Engineering a nanobody against an EthD domain-containing protein

The target was an EthD domain-containing protein from the Dothideomycetes fungi, and the binder was a 113-residue nanobody.

Target sequence: MPVIYTVLYPKGSVFDADYYANKHMPMALDLLPESLLGYKVYSFPDDAPFAIQCDTEFVSDEAFAGWKDGEVGKKLLEDLKKFSTEAPVIMRRTQLASST

Starting nanobody: QVQLQESGGGLVQAGGSLRLSCAASGNVFSNSGYGWYRQAPGKEREFVAAIVATGIPNYADSVKGRFTISRDNAKNTVYLQMNSLKPEDTAVYYCASPFGGYWGQGTQVTVSS

In silico complex, binder last:
């Protein structure tokens, strides 16, 4: 069952949005060919508490857990240094309601 | 923008087969996964199958071994081959991009006993 994980990067960081959108996330997609269905990257105004939100949709919770603790996770966390001074907050989310 | 169009639904007897198609238009079939969902009258929409960009499938337990999802990148199309159909498979079937971003209009599948 597909699941969504939301990734938030805190505002207090130096954040290279172009690298994240054009290098980091395409690399993540290439490294997760069996698990990641897609992603969306959002920016926020300068007065927001977070700099970037990335929503990721995985084929299952197990697929998400499998990358996080493995060699792919190490690569993605090491790449973090190239665009952010802060570690992200990562949250699994469930839609409770929608007007559409 | 992506537009999705389902086809291939119809009436079939139990034990029969159908093949659904989902044609994507608007220039980008790309490095995206797609999914099939279904909704029976009076029920919530439920997950059926998904396929990642590289063609690796994932299935709901209720359809494993009976349904096969596939994709043809040259035709910008995702397929759902449905075998050994049961009356409980009766639903409107929807094709969707990730995050529920774009949905087709749906195609009716009716399995008679």
């Amino acid at each position: 069952m597909p699941v969504i994980y939301t990734v938030l990067y805190p505002k207090g960081s130096v954040f290279d949005a172009d690298y994240y959108a054009n290098k980091h996330m395409p690399m993540a997609l290439d490294l997760l060919p069996e698990s990641l269905l897609g992603y969306k990257v959002y920016s926020f105004p300068d007065d927001a508490p977070f700099a970037i939100q990335c929503d990721t949709e995985f084929v299952s919770d197990e697929a998400f857990a499998g990358w996080k603790d493995g060699e792919v996770g190490k690569k993605l966390l090491e790449d973090l240094k190239k665009f952010s001074t802060e570690a992200p907050v990562i949250m699994r989310r469930t839609q409770l309601a929608s007007s559409t | 923008q992506v537009q999705l169009q389902e086809s291939g639904g119809g009436l079939v007897q139990a034990g029969g087969s159908l093949r659904l198609s989902c044609a994507a238009s608007g220039n980008v079939f790309s490095n995206s996964g797609y999914g099939w969902y279904r909704q029976a009258p009076g029920k919530e929409r439920e997950f059926v199958a998904a396929i990642v960009a590289t063609g690796i499938p994932n299935y709901a337990d209720s359809v494993k071994g009976r349904f096969t999802i596939s994709r043809d990148n040259a035709k910008n199309t995702v397929y759902l081959q449905m075998n050994s159909l049961k009356p409980e498979d009766t639903a409107v079937y929807y094709c969707a991009s990730p995050f529920g971003g774009y949905w087709g209009q749906g195609t009716q599948v009716t399995v008679s006993s």

The target site comprised strand residues, notably Leu37 to Lys40 and Asp55 to Glu57, bordered by a helix, the N-terminus and loops containing Pro33 and Val59. Numbering runs sequentially along each chain and follows no antibody scheme. All structures and binding effects were model predictions, and experiments might show otherwise.

At the outset, the nanobody's CDR1 made a backbone hydrogen bond to the target, CDR2 lay against the loop around Pro33, CDR3 rested on the strands, and framework Phe47 covered target Met1 and Pro2. Each variant was built from and compared with the working design, the best one so far. All mutations were in the nanobody.

With Gly33His in CDR1, binding was predicted to be poorer. Gly33 had formed a backbone-to-backbone hydrogen bond with target Leu37, whereas the variant had no reliable binding pose. Glycine lets two backbones approach closely, and an imidazole ring probably found no room there.

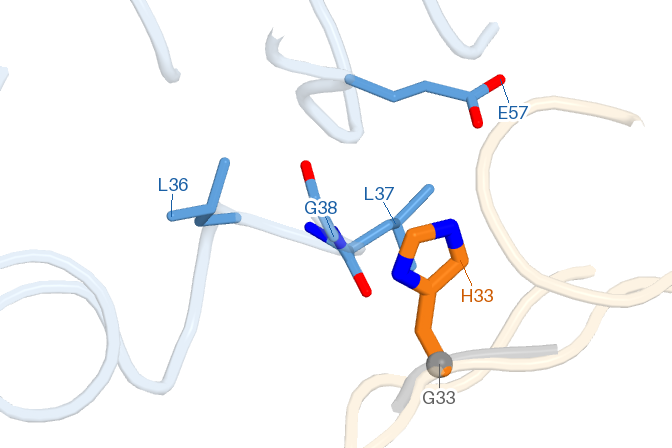
Gly33His overlaid on the earlier pose near target Leu37, Gly38 and Glu57, with the old residue gray, the new one orange and target residues blue. The close-ups each come from a single predicted structure, whose polar contacts are dashed; the discussion ignores those that don't recur across predictions.

Applied to the same design, Asn31Ile in CDR1 was predicted to be detrimental. Asn31 had only grazed target Leu29, and the variant could not be placed with confidence. So slight a contact does not explain the loss, although a branched hydrophobic residue may have suited the loop poorly.

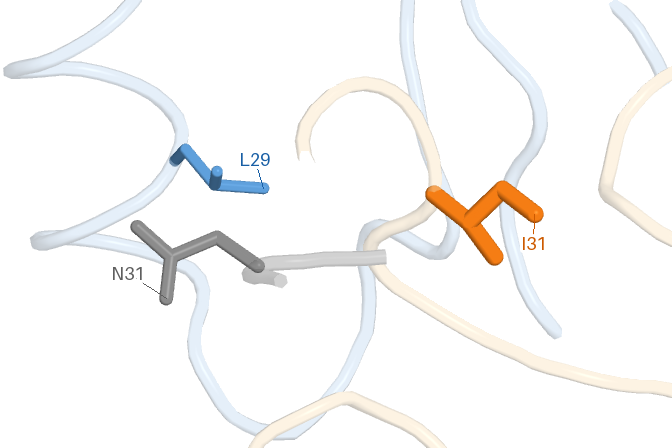
Asn31Ile overlaid on the earlier pose beside target Leu29.

The Phe99Leu variant, altered in CDR3, was expected to be less able to bind. Phe99 had packed against target Ile4, Gly38, Tyr39, Lys40, Asp55, Thr56 and Glu57, with a backbone hydrogen bond to Glu57. Leucine gave no dependable pose, suggesting that hydrophobicity alone could not replace a broad, flat ring lying across the strands.

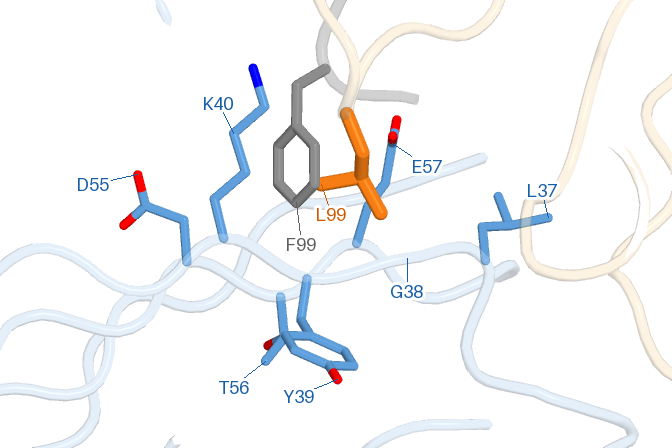
Phe99Leu overlaid on the earlier pose among target Leu37 to Lys40 and Asp55 to Glu57.

Swapped into the working design, Pro98Ser in CDR3 impaired predicted binding. Pro98 had rested on target Leu37, while the serine variant's position was uncertain. Serine offers less nonpolar surface and frees a backbone that proline restrains, which may have unsettled the neighboring Phe99.

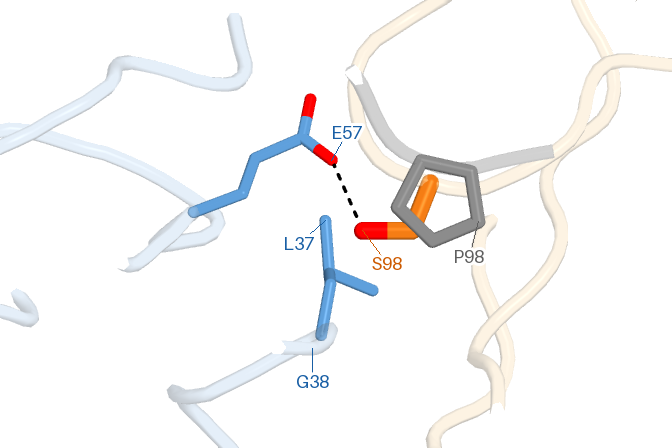
Pro98Ser near target Leu37, Gly38 and Glu57.

When Val52Tyr/Pro98Leu was introduced, modelled binding was poorer. Val52 in CDR2 had packed against target Glu34 and Leu37, and Pro98 against Leu37. No convincing pose remained. Both replacements added bulk around the same target leucine, but their effects could not be separated.

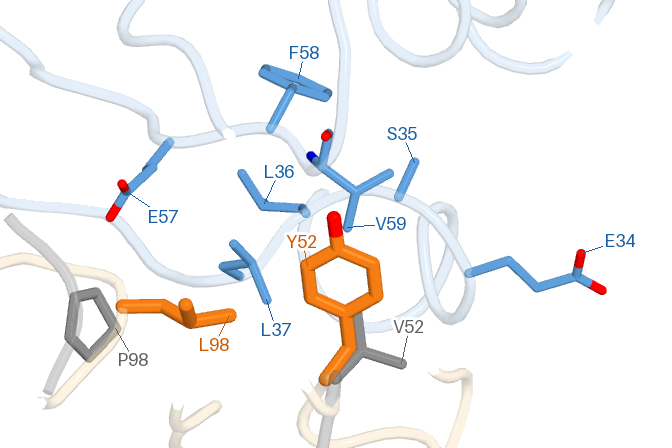
Val52Tyr/Pro98Leu overlaid on the earlier pose near target Glu34 to Leu37 and Glu57 to Val59.

The CDR2 pair Val52Thr/Thr54Gly was predicted to be beneficial. Thr54 had packed against target Pro33 and hydrogen-bonded to its backbone, whereas Gly54 only brushed it. Thr52 now supplied a hydrogen bond to that backbone, kept valine's contacts with Glu34 and Leu37, and added packing against Pro33 and Ser35. Threonine has valine's shape but carries a hydroxyl, which plausibly suited a loop with exposed backbone. The gain belonged to the pair, and both mutations entered the working design.

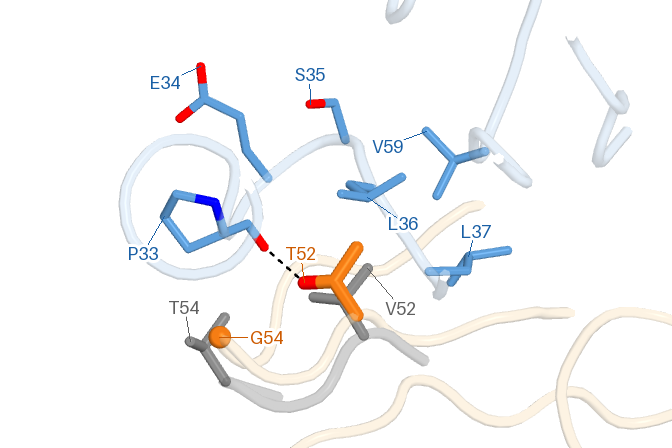
Val52Thr/Thr54Gly beside target Pro33 to Leu37 and Val59.

The Thr52Ser variant was expected to bind less well than this new design. Thr52 had combined hydrogen bonding with packing along the target loop, but serine yielded no trustworthy pose. Since the hydroxyl remained, threonine's methyl group probably mattered, either by filling space or by orienting the side chain.

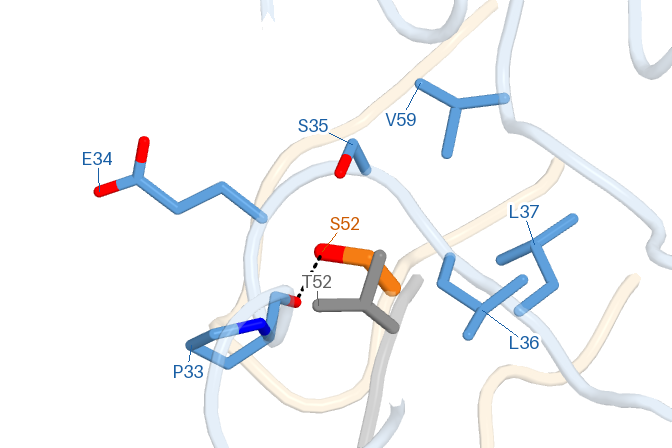
Thr52Ser beside target Pro33 to Leu37 and Val59.

Introducing Ala50Leu/Ile51Thr into CDR2 greatly impaired predicted binding. Ala50 had packed against target Leu37, which Ile51 scarcely reached, and the variant had no well-defined pose. Leucine may have crowded the interface, or threonine may have weakened the nanobody's core, toward which this isoleucine usually points.

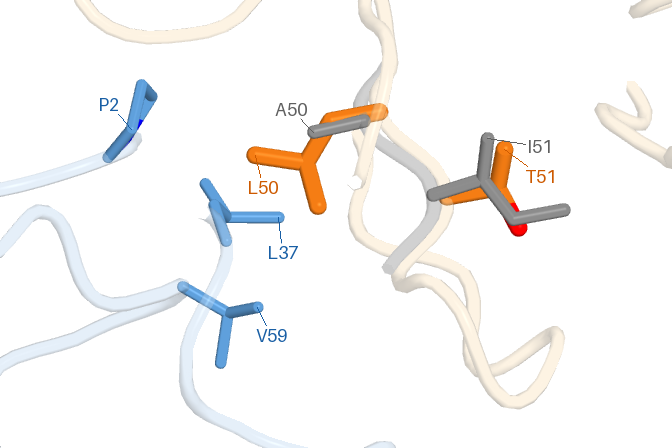
Ala50Leu/Ile51Thr near target Pro2, Leu37 and Val59.

With Pro98Leu alone, predicted binding was much poorer. In the working design Pro98 lay against target Leu37 and Gly38, and its replacement left the binding mode unresolved. Because both polar serine and hydrophobic leucine had fared worse, proline's compact ring and restrained backbone seemed more important than hydrophobicity.

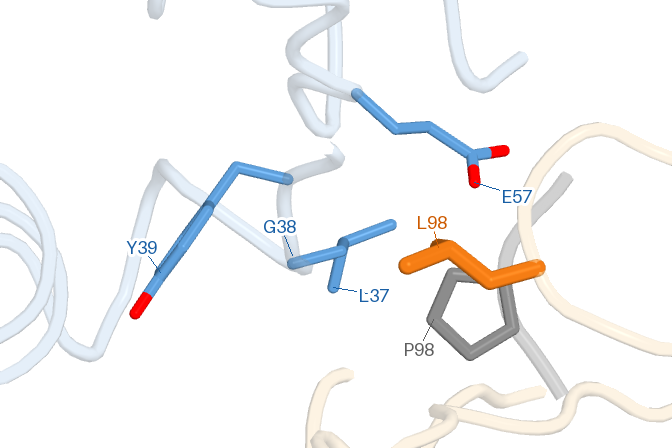
Pro98Leu near target Leu37, Gly38, Tyr39 and Glu57.

Applied together, Thr52Met/Gly54Val were predicted to be strongly detrimental. Thr52 had hydrogen-bonded to the backbone of target Pro33, with Gly54 just touching that residue, and the variant could not be positioned reliably. Methionine removed the hydroxyl and lengthened the side chain, while valine restricted the CDR2 turn. Either could have been responsible.

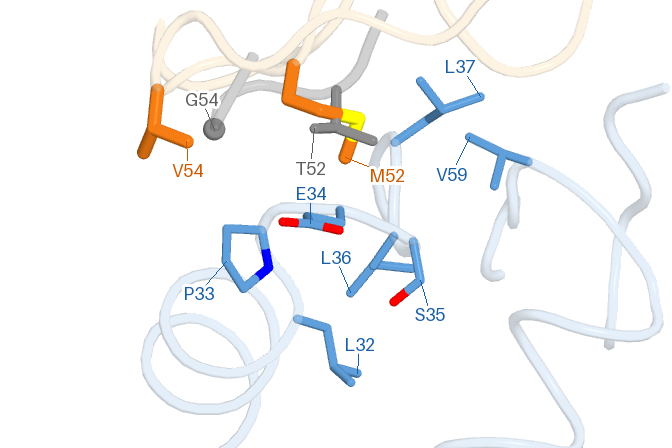
Thr52Met/Gly54Val beside target Leu32 to Leu37 and Val59.

The Ser32Phe/Ala50Leu variant was expected to be far less able to bind. Ser32 in CDR1 had lightly touched target Leu37 and Ala50 had packed against it, but no credible pose survived their enlargement. Ala50Leu had now appeared in two large losses, which suggested crowding, although it was never tested alone.

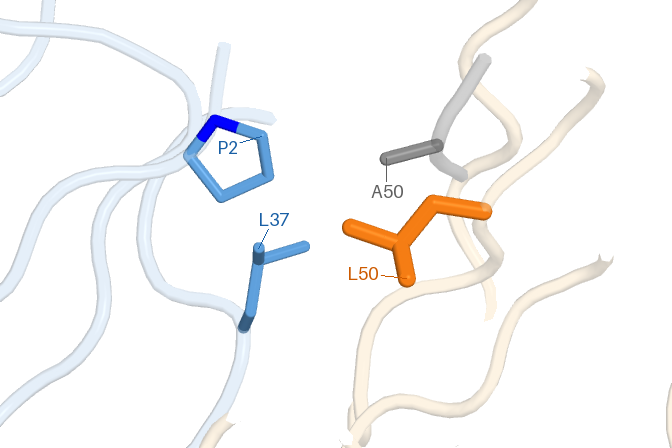
The Ala50Leu mutation near target Pro2 and Leu37.

Swapped in by itself, Thr52Ile sharply reduced predicted binding. Threonine's packing and its hydrogen bond to target Pro33 gave way to an uncertain pose. Isoleucine keeps the branching but lacks the hydroxyl and is larger than valine. Taken with the serine result, this pointed to a space best filled by a small, branched hydrogen-bond donor.

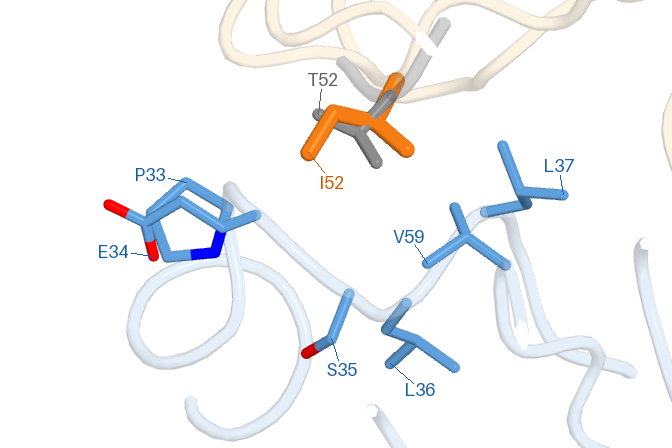
Thr52Ile beside target Pro33 to Leu37 and Val59.

When Ser32Phe/Pro98Ile was made, modelled binding was much poorer. Ser32 had skimmed target Leu37 and Pro98 had covered Leu37 and Gly38, whereas the variant lacked a reliable placement. The result agreed with the other proline replacements, though the phenylalanine could also have contributed.

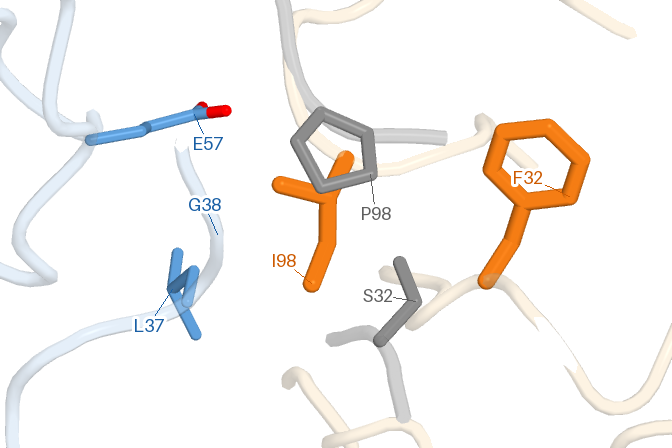
Ser32Phe/Pro98Ile near target Leu37, Gly38 and Glu57.

The combination Gly33Arg/Ile56Val was predicted to be highly detrimental. Gly33 had bonded to the backbone of target Leu37, and Ile56 in CDR2 had packed against Glu34. The variant gave no dependable complex. Given the histidine result, arginine at position 33 was the likelier cause, but shortening Ile56 could not be excluded.

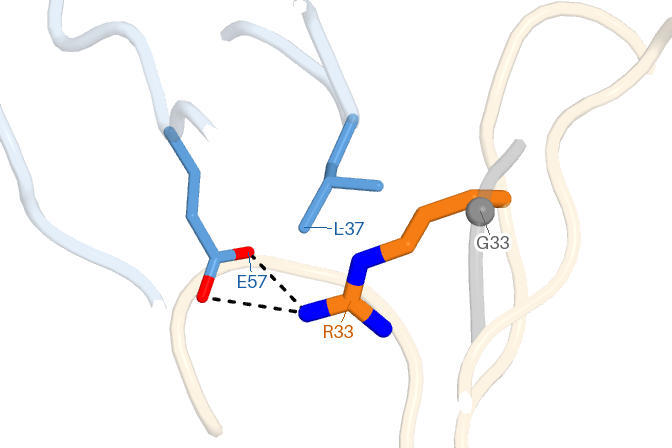
The Gly33Arg mutation near target Leu37 and Glu57.

The Asn58Glu variant, altered in CDR2, was expected to be far better able to bind. Asn58 had packed against target Val59. Glu58 kept that contact and reached Met1, packing against it and hydrogen-bonding to its backbone. The longer side chain probably bridged the gap, with its carboxylate well suited to accept a hydrogen bond.

The interface also shifted elsewhere. Nanobody Asn31 settled against target Leu29, Ser32 bonded to the backbone of Leu37, and Thr52 gained packing with Val59 while losing it with Pro33. Ala50 no longer packed against Leu37. Asn58Glu was carried forward.

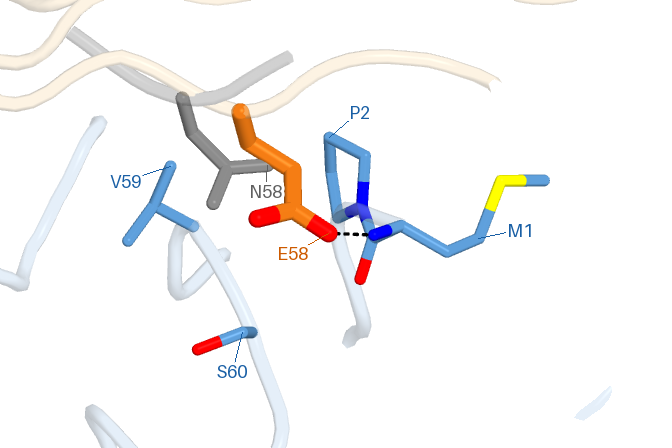
Asn58Glu beside target Met1, Pro2, Val59 and Ser60.

Swapped into that working design, Ser32Asn/Gly101Asp boosted predicted binding. Position 32 gave up its hydrogen bond to the backbone of target Leu37, leaving asparagine in light contact with Leu29, Leu37 and Gly38. In CDR3, Gly101 had made no steady contact, whereas Asp101 formed a salt bridge with target Lys40. This charge pairing was the more plausible source of the gain, although neither mutation was isolated. Both were retained.

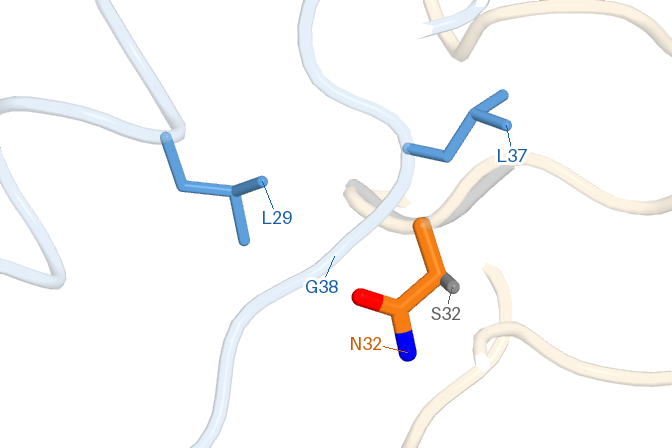
The Ser32Asn mutation near target Leu29, Leu37 and Gly38.

The best design overall thus carried Ser32Asn/Val52Thr/Thr54Gly/Asn58Glu/Gly101Asp. It was predicted to bind far better than the starting nanobody, and its interface was modelled with confidence. In this complex, the backbones of nanobody Ala53 and Gly54 also hydrogen-bonded to the backbone of target Pro33.

Final nanobody: QVQLQESGGGLVQAGGSLRLSCAASGNVFSNNGYGWYRQAPGKEREFVAAITAGGIPEYADSVKGRFTISRDNAKNTVYLQMNSLKPEDTAVYYCASPFGDYWGQGTQVTVSS

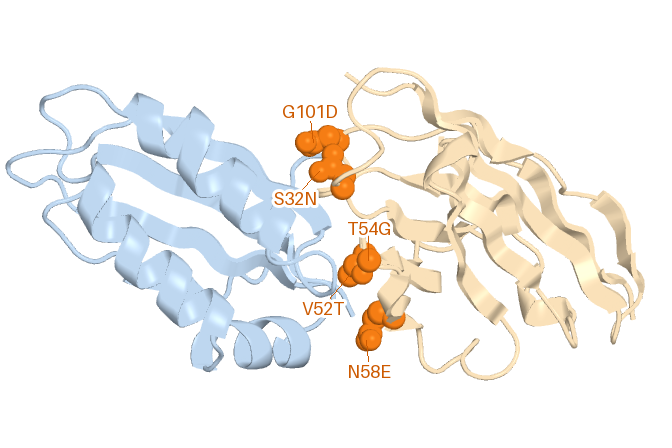
The final complex, with the target pale blue, the nanobody pale orange and side chains that differ from the start shown as orange spheres.

For this target, the predictions favored a close-fitting center with polar contacts around it. At the center, they favored an aromatic ring at nanobody position 99 across the target's strands, proline at 98 against Leu37 and Gly38, and glycine at 33 for the backbone bond to Leu37. Along the target's Pro33 loop, they favored threonine at 52 paired with glycine at 54. At the edges, they favored glutamate at 58 reaching target Met1 and, with less certainty, aspartate at 101 facing Lys40. Nanobody Asn31, Phe47 and Ile56 supplied further packing.

The predictions argued against replacing Asn31, Gly33, Pro98 or Phe99, and against shrinking or enlarging Thr52. Bulky hydrophobic residues at 32 and 50 also looked unfavorable, though only combined mutations tested them. Above all, added bulk around target Leu37 was the change to avoid.